The target is an Hpt domain-containing protein from Desulfobulbaceae.

Target sequence: MTDVEYKRSIRDHLLRAYMLSDEKIAIFLPRFLTTLKTHLDNLQQPLQTENLEELSKAAHTLKGALLNLGLKELADIAYHIELQSRAGDETTDYSALFERLCREINSFAGADTKQETDKLSQ

Starting minibinder sequence: MDDREELNRDDFPDPDSFENALRMLREVADELERELREAEAEGASDEEIEEIRENIEFLRELIRRLRRALRRFLRQ

The predicted pose of the binder on its target:
Amino acid sequence: MTDVEYKRSIRDHLLRAYMLSDEKIAIFLPRFLTTLKTHLDNLQQPLQTENLEELSKAAHTLKGALLNLGLKELADIAYHIELQSRAGDETTDYSALFERLCREINSFAGADTKQETDKLSQ
Amino acid sequence: MDDREELNRDDFPDPDSFENALRMLREVADELERELREAEAEGASDEEIEEIRENIEFLRELIRRLRRALRRFLRQ
Repeated sequence: MTDVEYKRSIRDHLLRAYMLSDEKIAIFLPRFLTTLKTHLDNLQQPLQTENLEELSKAAHTLKGALLNLGLKELADIAYHIELQSRAGDETTDYSALFERLCREINSFAGADTKQETDKLSQ
Repeated sequence: MDDREELNRDDFPDPDSFENALRMLREVADELERELREAEAEGASDEEIEEIRENIEFLRELIRRLRRALRRFLRQ
């Protein structure tokens, strides 16, 4: 799904769920996306420390943020992380699931560094 | 049409969905309150200050609406 398709889907949802006018969507959507990114980033520490309890809590919060923006398919990925980590499943590739979420979310929410190859040219 | 003041249950199927929405709205409102204080300190135009205040009040009303809807949900 392209960033244009994601943003349109989010805008339709915000109108429906919160009755936001186009003007209010333009004002608040960037801020909602920043909040979404914060919740996504909160998965990093539990992943690095292999703390499945904290990972489940962070994934639960991320799932909720995704649902608030109408992003059901992405929320399903966060839900999978939540369920597997809450069960203590050590065979799930949590890093791969997290990387999928990052790729999709960064495509519409925080692509100021879409060229992560720029890190190579620092 | 007037039912649009009531939140769509498909979008808020459980108490966690309300709590997560409230968290997001409060986070944005807090950010805007900080921006308002900064704009006042920097001497921003009255128009800019009024716009920030209107956006804060809009979010506060949305938060109040969401809290009322959560209370109704919990009574069902």

Every structure here is predicted, and every binding outcome is inferred from those predictions rather than measured.

If the binder undergoes A21->P, its complex with the target is predicted to form far less readily. Binder A21, in helix 1, rests against target Y18, whereas proline only grazes target N68. The backbone hydrogen bond between binder N20 and target N68 disappears, although binder R23 gains a bond to target T61. Proline lacks an amide hydrogen and probably distorts this stretch of helix. The starting design remains the incumbent.

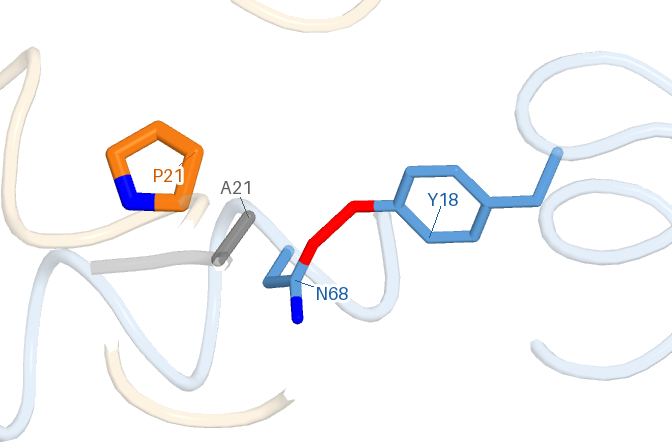
Binder A21->P beside target Y18 and N68, with the old side chain gray, the new one orange and target residues blue. Only one of the repeated predictions is pictured each time, with dashes for its possible hydrogen bonds; only those that persist from model to model count as bonds in the text.

Should L59->F be adopted, the target is expected to be held much more weakly. Binder L59, in helix 2, meets target F28, and phenylalanine reaches target F32 as well. Added contact need not mean better fit: the rigid ring may crowd a space suited to leucine. L59 stays.

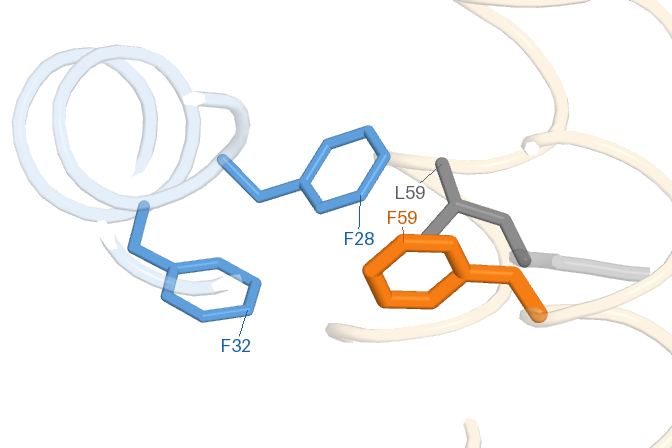
Binder L59->F with target F28 and F32.

The variant bearing A21->K/V28->I underperforms the incumbent in prediction. Both helix 1 positions keep their target partners, Y18 for residue 21 and R31 and F32 for residue 28. However, the binder shifts, and its D11 leaves target A17. Extra bulk may displace the helix, though neither replacement can be blamed alone. Both are dropped.

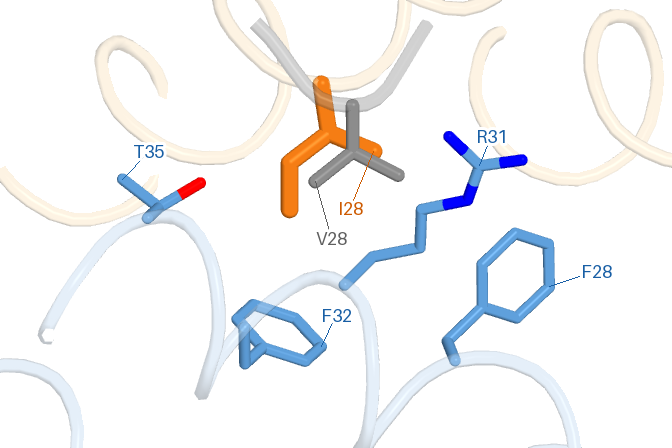
Binder V28->I with target F28, R31, F32 and T35.

E5->L leaves the binder's predicted hold on the target about as it was. Binder E5, in a loop, has no steady partner, and leucine merely brushes target A17, probably burying too little surface to matter. The backbone hydrogen bond between binder N20 and target N68 is lost without evident cost. The incumbent stands.

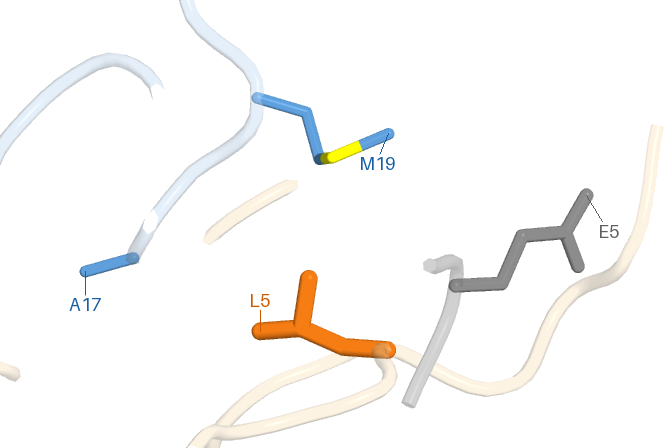
Binder E5->L with target A17 and M19.

If L25->E/F58->M is engineered into the binder, the target is predicted to find it a far looser partner. In helix 1, glutamate replaces leucine against target F32, setting a charge beside a nonpolar ring. In helix 2, binder F58 spans target L20, K24 and F28, of which methionine retains only F28. Binder L62, R65 and L66 find new contacts around target Y18 and L20, while binder D11 loses target A17 and binder N20 its bond to target N68. Charge burial and lost aromatic packing are both plausible causes, and the pair is discarded.

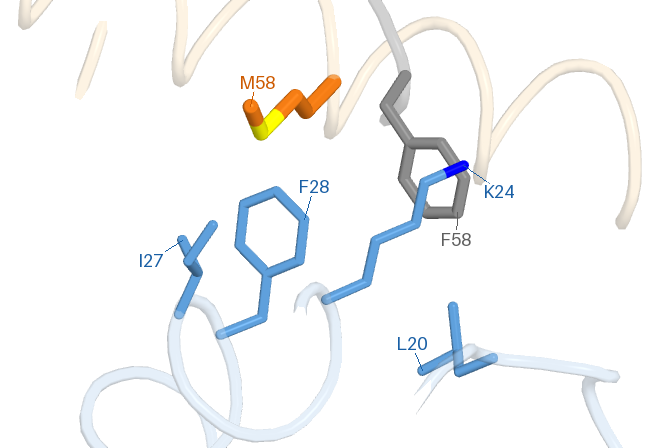
Binder F58->M with target L20, K24, I27 and F28.

The next variant modeled is M24->L/E35->Q, and it appears to impair binding. Within helix 1, residue 24 keeps target F32 but exchanges target A65 for T35, while residue 35 trades its salt bridge with target R31 for a hydrogen bond. Either the branched side chain or the missing charge could be responsible. Neither is kept.

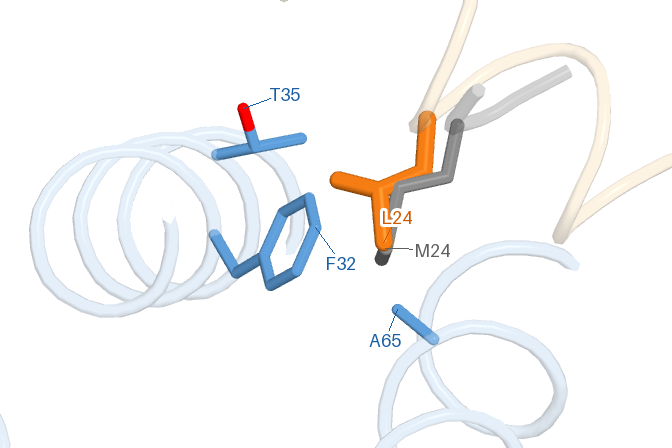
Binder M24->L with target F32, T35 and A65.

With M24->N/N55->A, the complex is predicted to form about as readily as the incumbent's. Asparagine at binder position 24 gives up target F32 but stays against A65 and hydrogen-bonds to N68. Alanine at 55, in helix 2, still meets target F28, now joined by binder L32. The new contacts may offset the lost one, and the incumbent is retained.

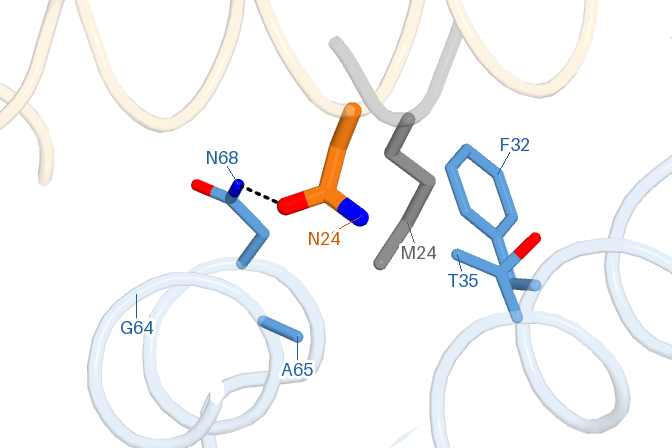
Binder M24->N with target F32, T35, G64, A65 and N68.

Should R23->H/E31->D be adopted, the target is expected to be held about equally tightly. Binder residue 23, in helix 1, swaps a glancing contact with target T61 for one with H39. The shorter aspartate at 31 forfeits the salt bridge to target R31. Binder E27 settles against target T35, and binder N20 loses its bond to target N68. The salt bridge seems dispensable here, but the variant is not taken forward.

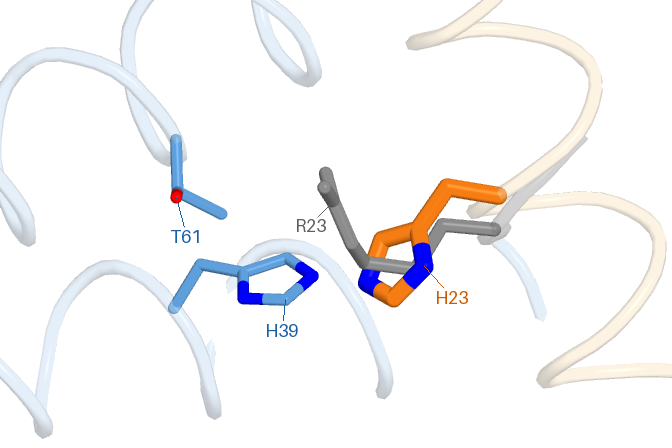
Binder R23->H with target H39 and T61.

The binder bearing L7->I/D16->E is predicted to outperform the incumbent. Its loop residue 7 only skims target A17 in either form. In helix 1, binder D16 has no steady partner, whereas glutamate, longer by a methylene, hydrogen-bonds to target H60. That reach is a plausible explanation, although the replacements are not tested separately. This variant becomes the incumbent.

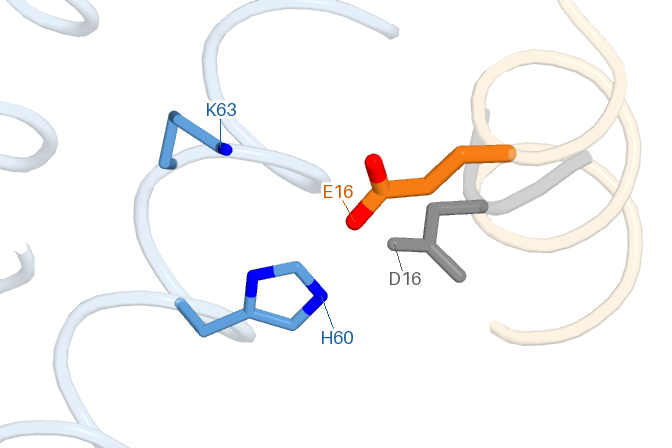
Binder D16->E with target H60 and K63.

D11->F/V28->Q makes the computed hold on the target tighter than the incumbent's. Binder D11, in the loop, lies against target H13 and A17 and forms a salt bridge with R16; phenylalanine gives up the charge pairing and lies across those same residues. Glutamine at binder position 28 preserves valine's packing with target R31 and F32 while adding hydrogen bonds to R31, including its backbone, and to T35. Either broader loop packing or these polar bonds may help, and both replacements are carried forward.

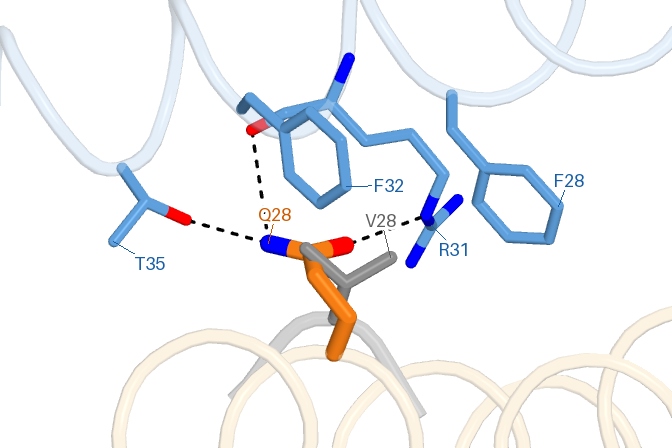
Binder V28->Q with target F28, R31, F32 and T35.

If N20->Y/L59->T is built into the incumbent, the target is expected to find it a much looser partner. Tyrosine at binder position 20 keeps target G64, reaches H60 and hydrogen-bonds to K63, but the backbone bond to N68 goes. Threonine at 59 scarcely reaches target F28. Binder E16 also loses target H60, and binder A21 loses target Y18 and N68. The large ring may unseat helix 1 while the small threonine leaves helix 2 underpacked. The pair is rejected.

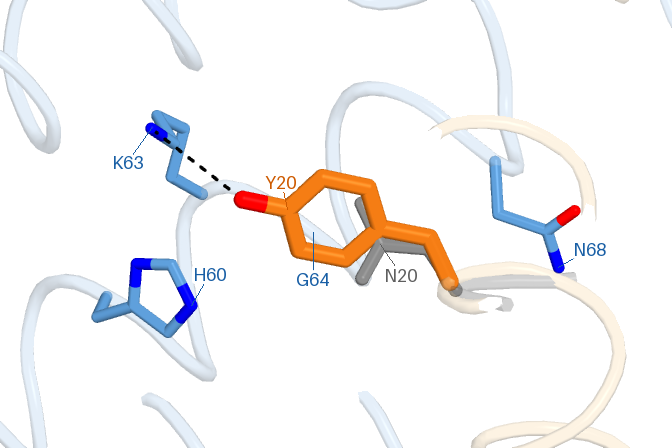
Binder N20->Y with target H60, K63, G64 and N68.

When F11->E/Q28->V is modeled, binding appears essentially unaffected. Glutamate in the binder's loop leaves target H13 but restores the salt bridge to R16. Valine keeps target R31 and F32 without glutamine's hydrogen bonds. Binder F12 gains target A17 and binder M24 gains target A65 and L69, while the backbone bonds from binder N20 and A21 to target N68 vanish. Different sets of contacts seem to serve comparably, so neither F11 nor Q28 looks indispensable, though the incumbent keeps both.

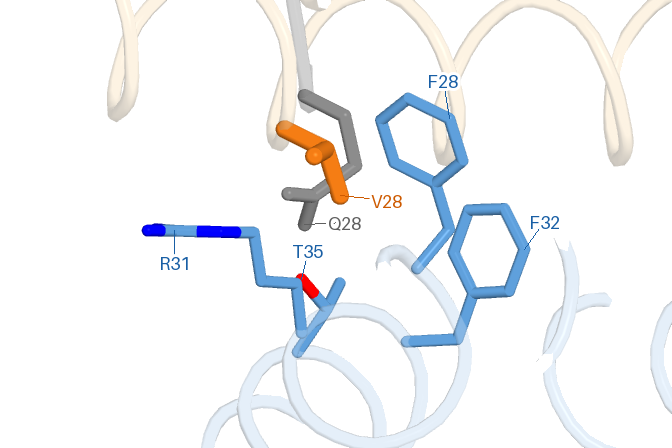
Binder Q28->V with target F28, R31, F32 and T35.

If the binder undergoes L66->R, its complex is predicted to form far less readily. Binder L66, in helix 2, only grazes target Y18, and arginine only grazes A17, which hardly explains so large an effect. Elsewhere, binder N8 loses its packing and backbone hydrogen bond with target A17, and binder E16 loses target H60. The long, charged side chain may disturb the binder's loop and its seating on the target. L66 stays.

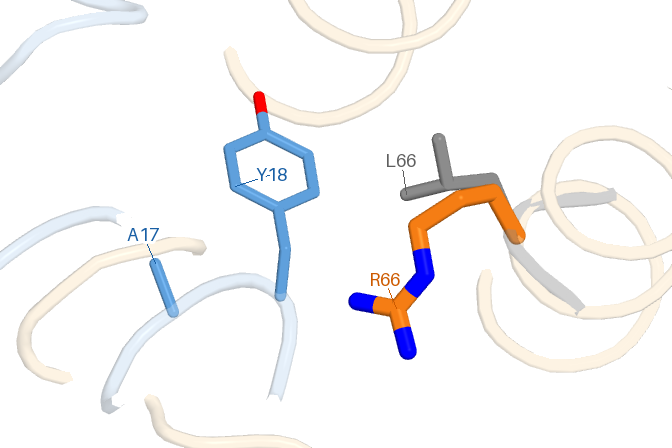
Binder L66->R with target A17 and Y18.

Should L25->F be adopted, the target is expected to be held more tightly. Binder L25, in helix 1, contacts target F32, whereas phenylalanine bridges F32 and Y18, although binder L62 loses its own contact with that tyrosine. This lone replacement suggests that a ring fills the space between the target's aromatic side chains better than leucine does. F25 joins the incumbent.

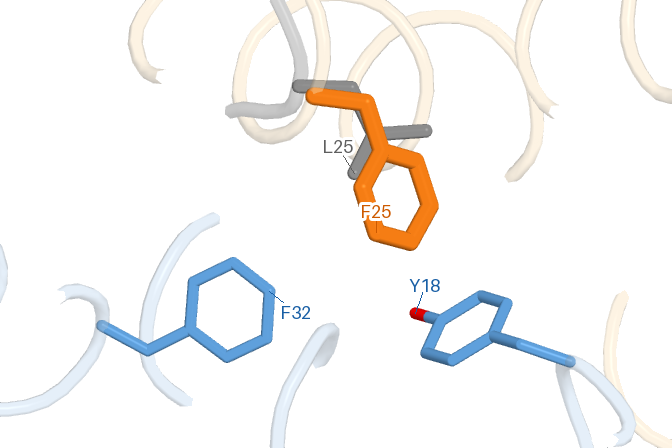
Binder L25->F with target Y18 and F32.

The variant bearing E31->G/R60->E performs much like the incumbent in prediction. Glycine in helix 1 removes a salt bridge to target R31, while binder residue 60, in helix 2, has no steady target contact with either charge. Binder E31 again seems expendable, perhaps because its neighbors Q28, L32 and E35 also engage that arginine. The incumbent is unchanged.

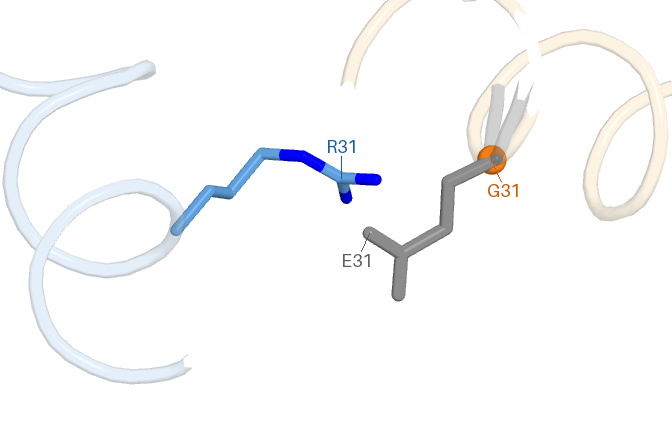
Binder E31->G with target R31.

D2->S/E6->D leaves the modeled hold on the target about where it was. Both positions lie in the binder's opening loop, where residue 2 finds no steady partner and residue 6 brushes target M19 before and after. Such peripheral side chains probably contribute little, and neither replacement is retained.

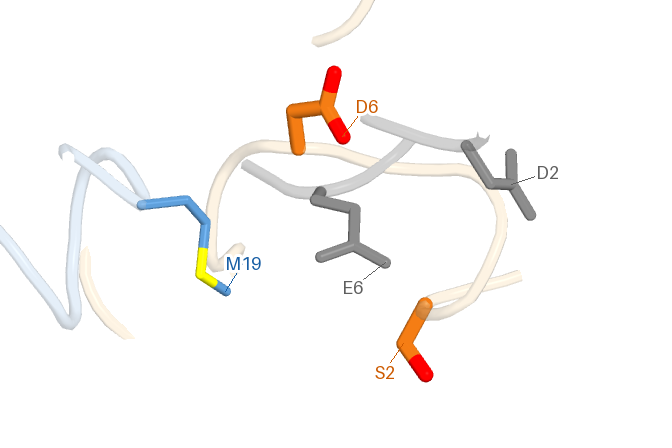
Binder E6->D and D2->S with target M19.

The best design overall carries L7->I/D11->F/D16->E/L25->F/V28->Q. It is predicted to bind far better than the starting design, and its interface is modeled with confidence.

Final sequence: MDDREEINRDFFPDPESFENALRMFREQADELERELREAEAEGASDEEIEEIRENIEFLRELIRRLRRALRRFLRQ

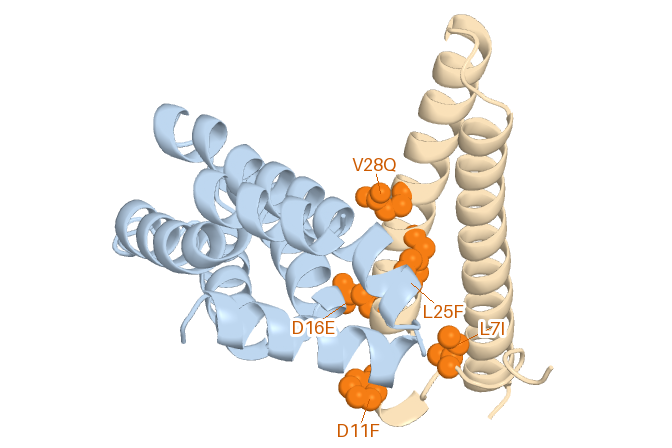
The whole final complex, with the target pale blue, the binder pale orange and side chains that differ from the start as orange spheres.

The predictions favor a binder that covers target Y18, F28 and F32 with closely fitted nonpolar side chains. On binder helix 1, that means a small alanine at 21 and an aromatic ring at 25, the only gain traced to a single replacement, with methionine at 24, where asparagine also appears tolerable. On helix 2, it means leucine at 59 against target F28, probably phenylalanine at 58, and leucine at 66 despite its slight direct contact.

Around this core, the favored design places binder E16 within reach of target H60, binder N20 against target G64 and N68, binder Q28 beside target R31 and T35, and binder E35 opposite target R31. Its loop residues N8, F11 and F12 cover the target surface from H13 to Y18. Support for these side chains is less direct, and glutamate at 11 paired with valine at 28 does about as well. The predictions argue against proline at 21, phenylalanine at 59 and arginine at 66 and, less certainly because the replacements came in pairs, against bulk at 20 or 21, charge at 25 and a small polar residue at 59.